# Minibinder variants against rice succinate dehydrogenase subunit 5

The binder covered a mostly helical surface of mitochondrial succinate dehydrogenase subunit 5 from Oryza sativa subsp. japonica, where a largely nonpolar patch lay between charged side chains. All structures and binding effects described here were computed and, however plausible, were never measured.

Target sequence: SSNEKHLPAISDPEVESAFKDLMAASWTGLPDSLVIEAKKAASKATDDKAGKEALLNVFRAAEACEEFGGVLVTLRMALDDLCGITGENVGPLPGYIEDAVKSAYKRYMKYLESFGPEENYLRKKVENELGTKMIHLKMRCSGVGSEWGKITLIGTSGISGSYVELRA

Starting binder, 87 residues: GLERIIRRIERLLDDPEFELSPDEAREMIIRIIAHLLNTDDTDHKRRLYQGMVKAGQKVDTKFARALIRFSRRFLSRIAIDEYYRNN

The binder's second helix ran from target Y96 past V71 and A100 to R107. Its fourth helix crossed target M77 and T74, passed the acidic E66 and E67, and reached K39, while its third helix also met target E67. Each trial made substitutions in the baseline, the best binder so far, and was compared with it.

Trial 1. R26Y and I30E replaced an arginine that grazed target D81 and an isoleucine resting on target A78, Y96 and I97. Predicted binding was essentially unchanged, and the start remained the baseline. Y26 hydrogen-bonded to target D81, while E30 left target A78 but hydrogen-bonded to target Y96. The new polar contacts may have offset the lost nonpolar packing.

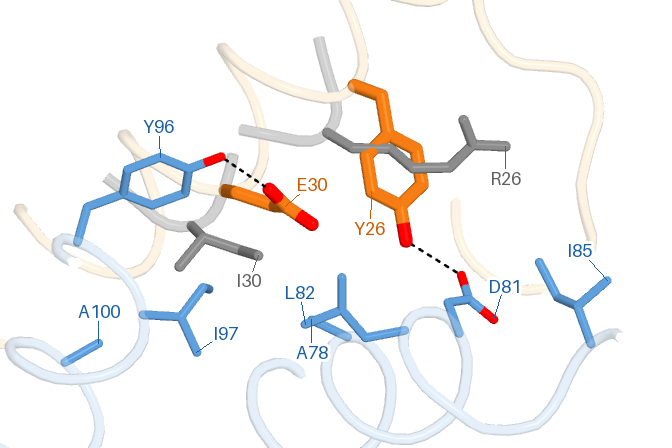
R26Y and I30E near target D81, Y96 and I97, with old side chains gray, new ones orange and target residues blue. These views use one predicted model apiece and draw its polar contacts as dashes; the text counts only contacts that most of the models share.

Trial 2. A34D and A66H enlarged two alanines, one lying against target A100 and the other just reaching target M77. Predicted binding was greatly improved, and this design became the baseline. D34 hydrogen-bonded to target S103 and touched target A100 and D99, despite the latter's like charge. H66 settled against target M77. Both probably filled space the alanines had left open, but their contributions were not separated.

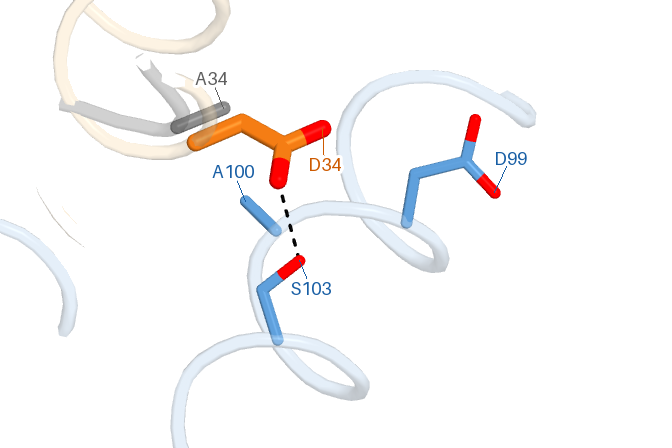
A34D beside target D99, A100 and S103.

Trial 3. L36A shortened a leucine whose backbone hydrogen-bonded to target R107, and F74M replaced a ring lying on target E66 and E67. The variant was predicted to bind about as well and was not kept. A36 only brushed target E67, and M74 retained both glutamate contacts, suggesting that this packing did not need an aromatic ring.

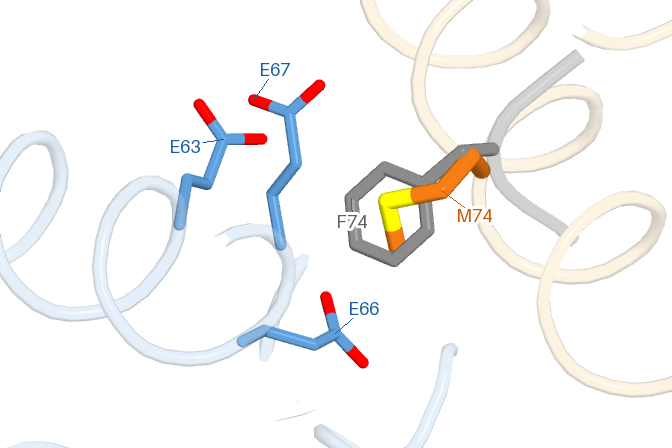
F74M beside target E63, E66 and E67.

Trial 4. D34N neutralized the aspartate next to target D99, A100 and S103, while L37I reshaped a leucine contacting target F68, V71, S103 and A104. The pair had little effect on predicted binding, so the baseline stood. N34 kept the hydrogen bond to target S103, and I37 traded packing on target F68 for target R107. Any relief of charge repulsion may have been balanced by the polar contacts that binder N38 and D40 lost.

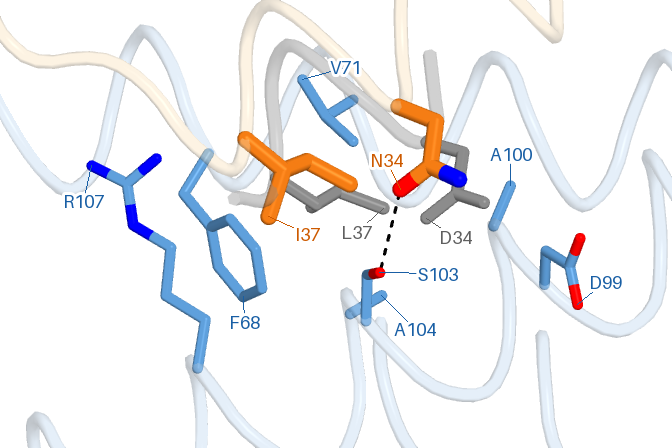
D34N and L37I among target F68, V71, D99, S103 and R107.

Trial 5. I30W put a large ring where isoleucine touched target Y96 and I97, and L37M replaced the leucine seated among target F68, V71, S103 and A104. Together they were predicted to destabilize the complex severely and were dropped. W30 added target L75, A78, L79 and A100 to its neighbors and M37 kept the leucine's, but binder I33 lost target T74 and L75. The tryptophan may have crowded the helix, although a cost from the flexible methionine could not be excluded.

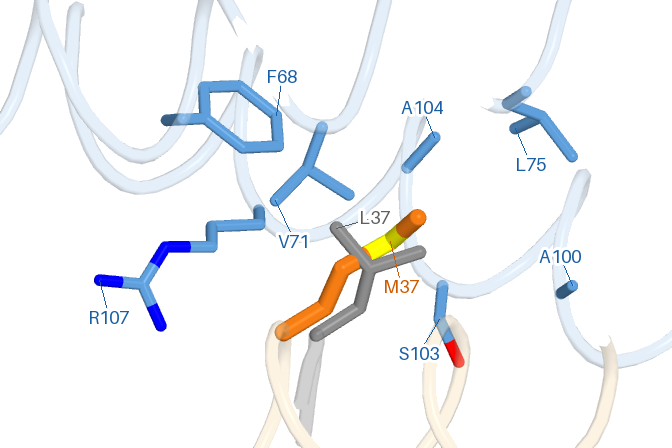
L37M among target F68, V71, S103 and A104.

Trial 6. I33L altered a residue lying on target T74 and L75, and D34K reversed the charge beside target D99 and S103. Predicted binding was reduced, and the baseline was retained. L33 kept only target T74. K34 formed a salt bridge with target D99, but the hydrogen bonds from binder positions 34 and 38 to target S103 disappeared. The new charge pair apparently could not make up for the disturbance around it.

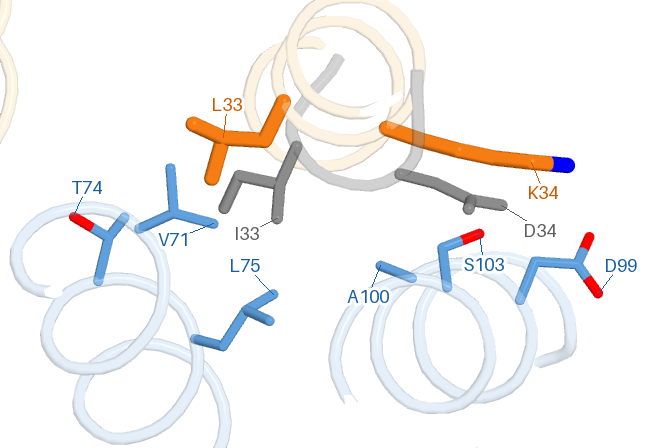
I33L and D34K near target T74, L75, D99 and S103.

Trial 7. L37I alone changed the leucine against target F68, V71, S103 and A104. Predicted binding stayed about level, and leucine was retained. I37 kept all those neighbors and also leaned on target R107, which lost its salt bridge to binder D40. The site seemed to accept either branched shape.

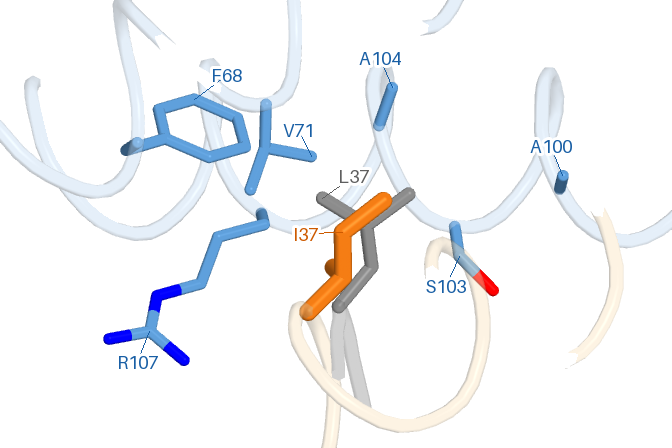
L37I among target F68, V71, A104 and R107.

Trial 8. N38T replaced a hydrogen-bond partner of target S103, and F63I replaced a ring spanning target T74, M77, A78 and D81. The variant was predicted to bind slightly worse and was set aside. T38 lost the hydrogen bond, and I63 reached only target M77 and A78. Shorter reach at either position could explain the small cost.

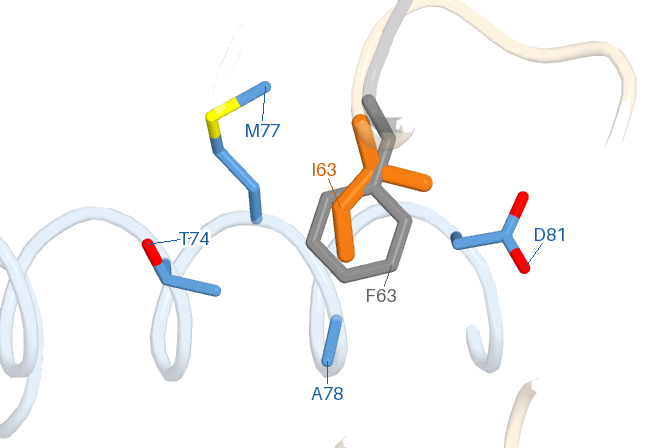
F63I beside target T74, M77, A78 and D81.

Trial 9. L36D and F74R introduced charges in place of the leucine whose backbone met target R107 and the phenylalanine on target E66 and E67. The substitutions were predicted to destabilize the complex, and neither was kept. D36 had no stable target contact, while R74 formed a salt bridge with target E66. Since alanine and methionine had been tolerated here, the cost may have come from placing a charge in partly buried surroundings at either site.

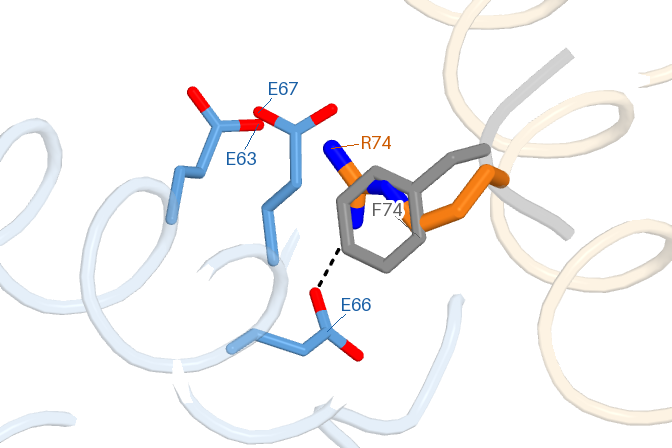
F74R beside target E63, E66 and E67.

Trial 10. D34Y and D40Q removed two aspartates, one hydrogen-bonded to target S103 and the other paired with target R107. Predicted binding was about unchanged, and the baseline stayed. Y34 lay across target D99, A100 and S103 without the hydrogen bond, and Q40 scarcely reached target R107. Broader packing may have compensated for the lost polar bonds.

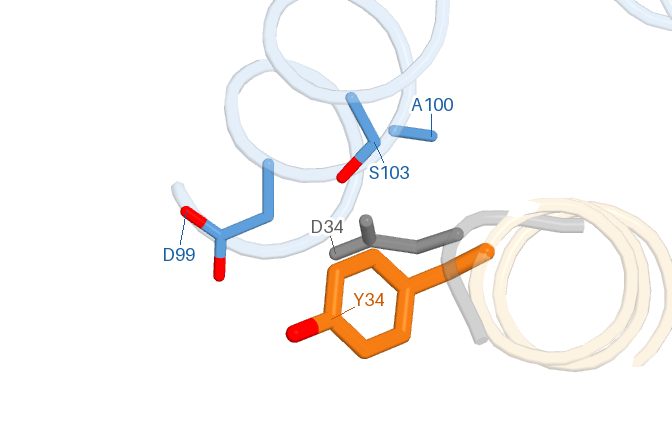
D34Y beside target D99, A100 and S103.

Trial 11. I30L changed the isoleucine on target Y96 and I97, and D81Y replaced a binder aspartate that paired with target K39 near the acidic target E63. The design was predicted to bind similarly and was not adopted. L30 added target A78, while Y81 covered target V35, K39, F59 and E63, hydrogen-bonding to the last. The extra contact perhaps only repaid the lost salt bridge.

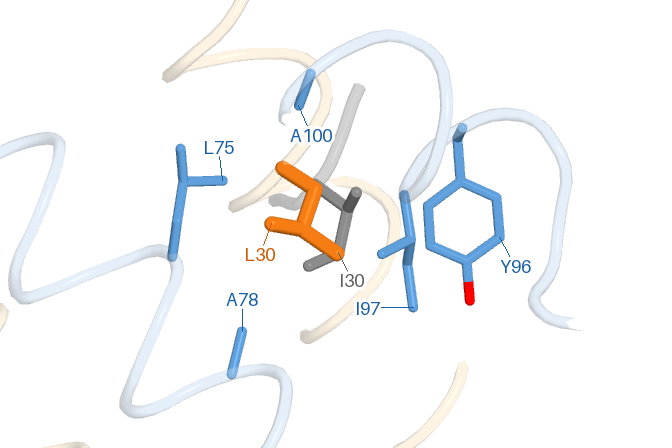
I30L near target A78, Y96 and I97.

Trial 12. R26Y alone replaced an arginine that, in this baseline, formed a salt bridge with target D81. There was no clear shift in predicted binding, so arginine stayed. Y26 hydrogen-bonded to the backbone of target A78 and touched target I85, apparently an even exchange.

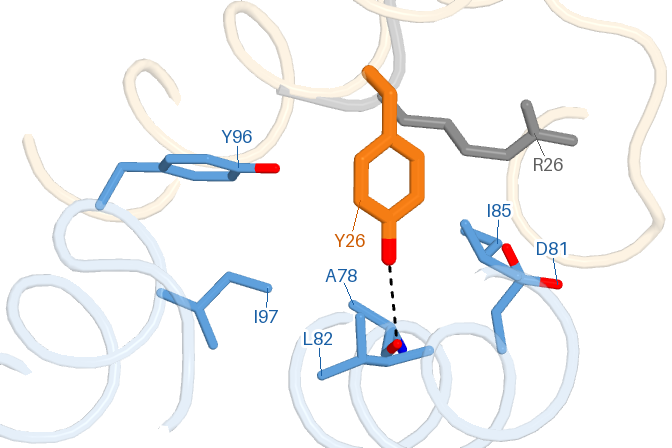
R26Y near target A78, D81 and I85.

Trial 13. F70R and F74H replaced two phenylalanines, the first over target E67, G70 and V71 and the second over target E66 and E67. Predicted binding was effectively unchanged, and both phenylalanines were retained. R70 still covered target G70 and hydrogen-bonded to the backbone of target T28, while H74 kept the old ring's neighbors. Both sites seemed open enough to solvent to take some polar side chains.

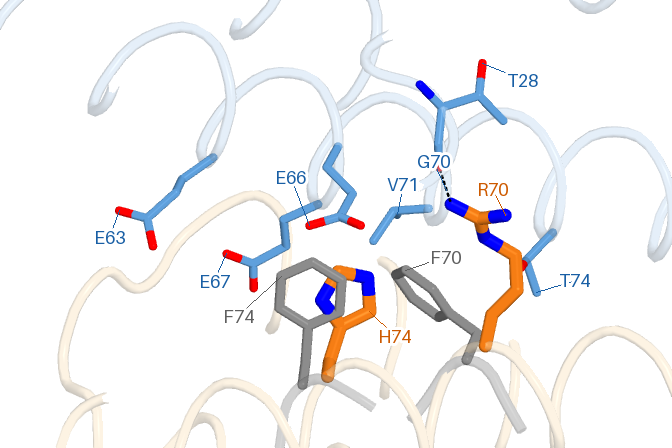
F70R and F74H near target T28, E66, E67 and G70.

Trial 14. I33L changed the isoleucine on target T74 and L75, and K45R replaced a lysine that lay against target E67 and formed a salt bridge with it. Predicted binding was slightly improved, and both entered the baseline. L33 added target V71, and R45 preserved the salt bridge. Better leucine packing was a possible cause, but I33L had made no such contact in trial 6, and the arginine could equally have contributed.

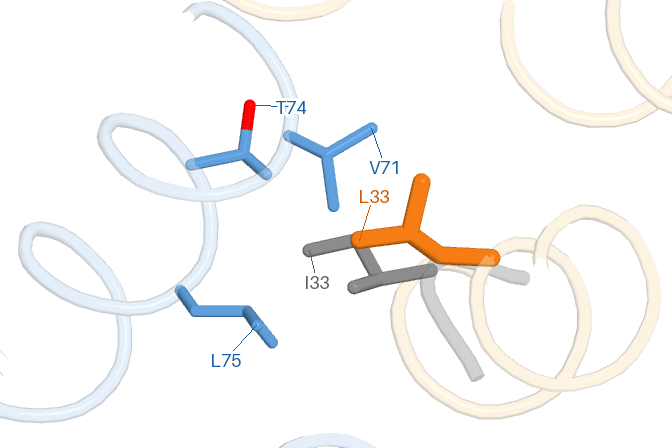
I33L beside target V71, T74 and L75.

Trial 15. R73Q replaced an arginine bonded to target E66 and the backbone of target L30, and F74M replaced the ring on target E66 and E67. The complex was predicted to be about as stable, leaving the baseline in place. Q73 kept only a hydrogen bond to target E66, and M74 preserved the packing. A new salt bridge from binder R77 to target D32 may have cushioned the loss.

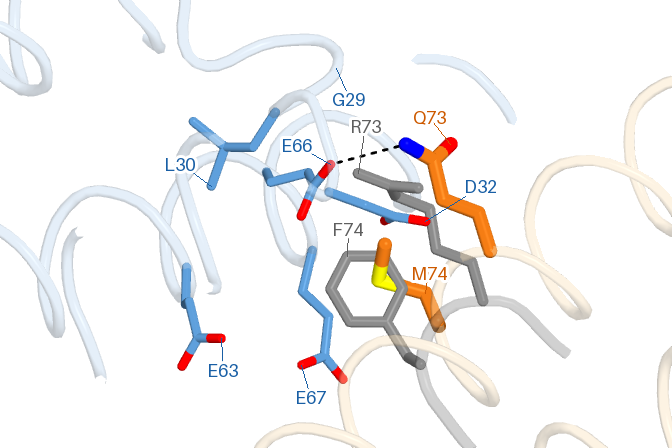
R73Q and F74M near target L30, D32, E66 and E67.

Trial 16. E27I changed a glutamate resting on target Y96, and R73H changed the arginine linking target L30 and E66. Predicted binding hardly moved, and neither was carried forward. I27 still touched target Y96, and H73 hydrogen-bonded to target E66. As with glutamine, a neutral hydrogen-bond donor appeared sufficient at binder position 73.

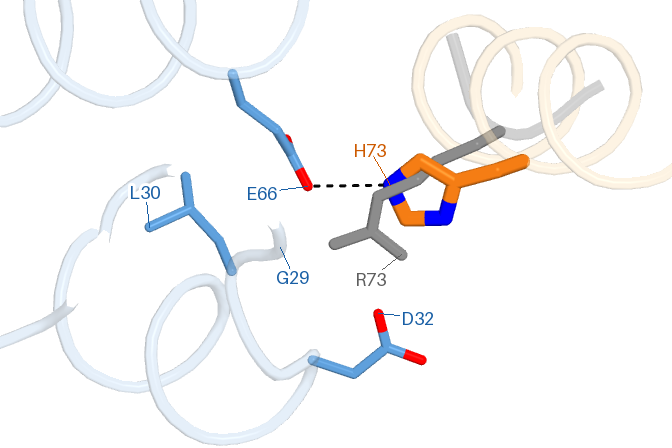
R73H near target L30 and E66.

Trial 17. Y84D replaced a tyrosine lying against target K39. The variant was predicted to bind slightly better and became the baseline. D84 formed a salt bridge with that lysine, as binder D81 already did. A complementary charge probably suited the lysine better than a ring, although contacts also shifted at binder R26 and L36.

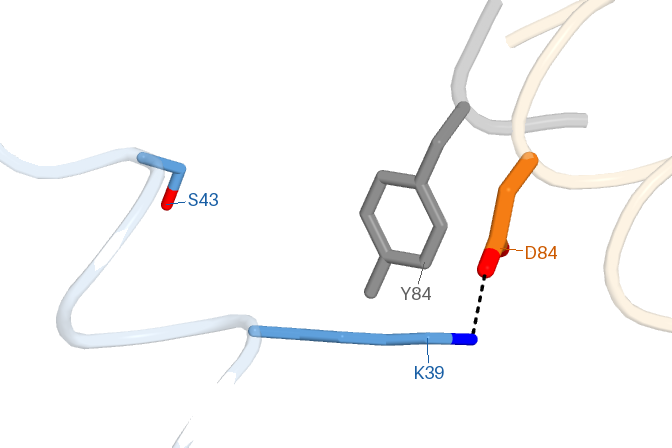
Y84D beside target K39 and S43.

The best design overall came from trial 17. It carried I33L, A34D, K45R, A66H and Y84D and was predicted to bind far better than the start, with a confidently modelled interface.

Final binder: GLERIIRRIERLLDDPEFELSPDEAREMIIRILDHLLNTDDTDHRRRLYQGMVKAGQKVDTKFARHLIRFSRRFLSRIAIDEYDRNN

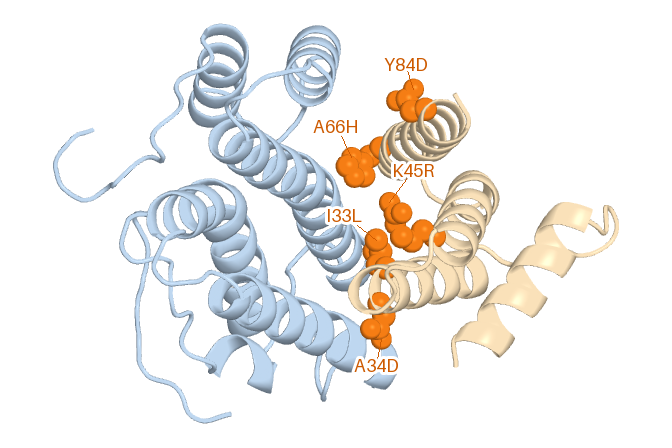
The final complex, with the target pale blue, the binder pale orange and side chains that differ from the start as orange spheres.

On the target's nonpolar patch, the predictions favored medium-sized aliphatic side chains at binder positions 30, 33 and 37, although position 30 also tolerated glutamate alongside R26Y. The largest gain came from replacing the alanines at binder positions 34 and 66 together. Aspartate, asparagine and tyrosine all appeared workable at 34, facing target A100 and S103. In the final design, binder H66 lay on target M77 and hydrogen-bonded to target T74.

Around that patch, the predictions favored complementary charges: arginine at binder position 45 for target E67, and aspartate at binder position 84 for target K39. Binder positions 26, 27, 40, 70, 73 and 81 accepted the alternatives tried without clear benefit.

The combinations to avoid were I30W with L37M above all, then D34K with I33L, L36D with F74R and, more mildly, N38T with F63I. Extra bulk or a new salt bridge did not reliably improve predicted binding when existing contacts were lost along the way.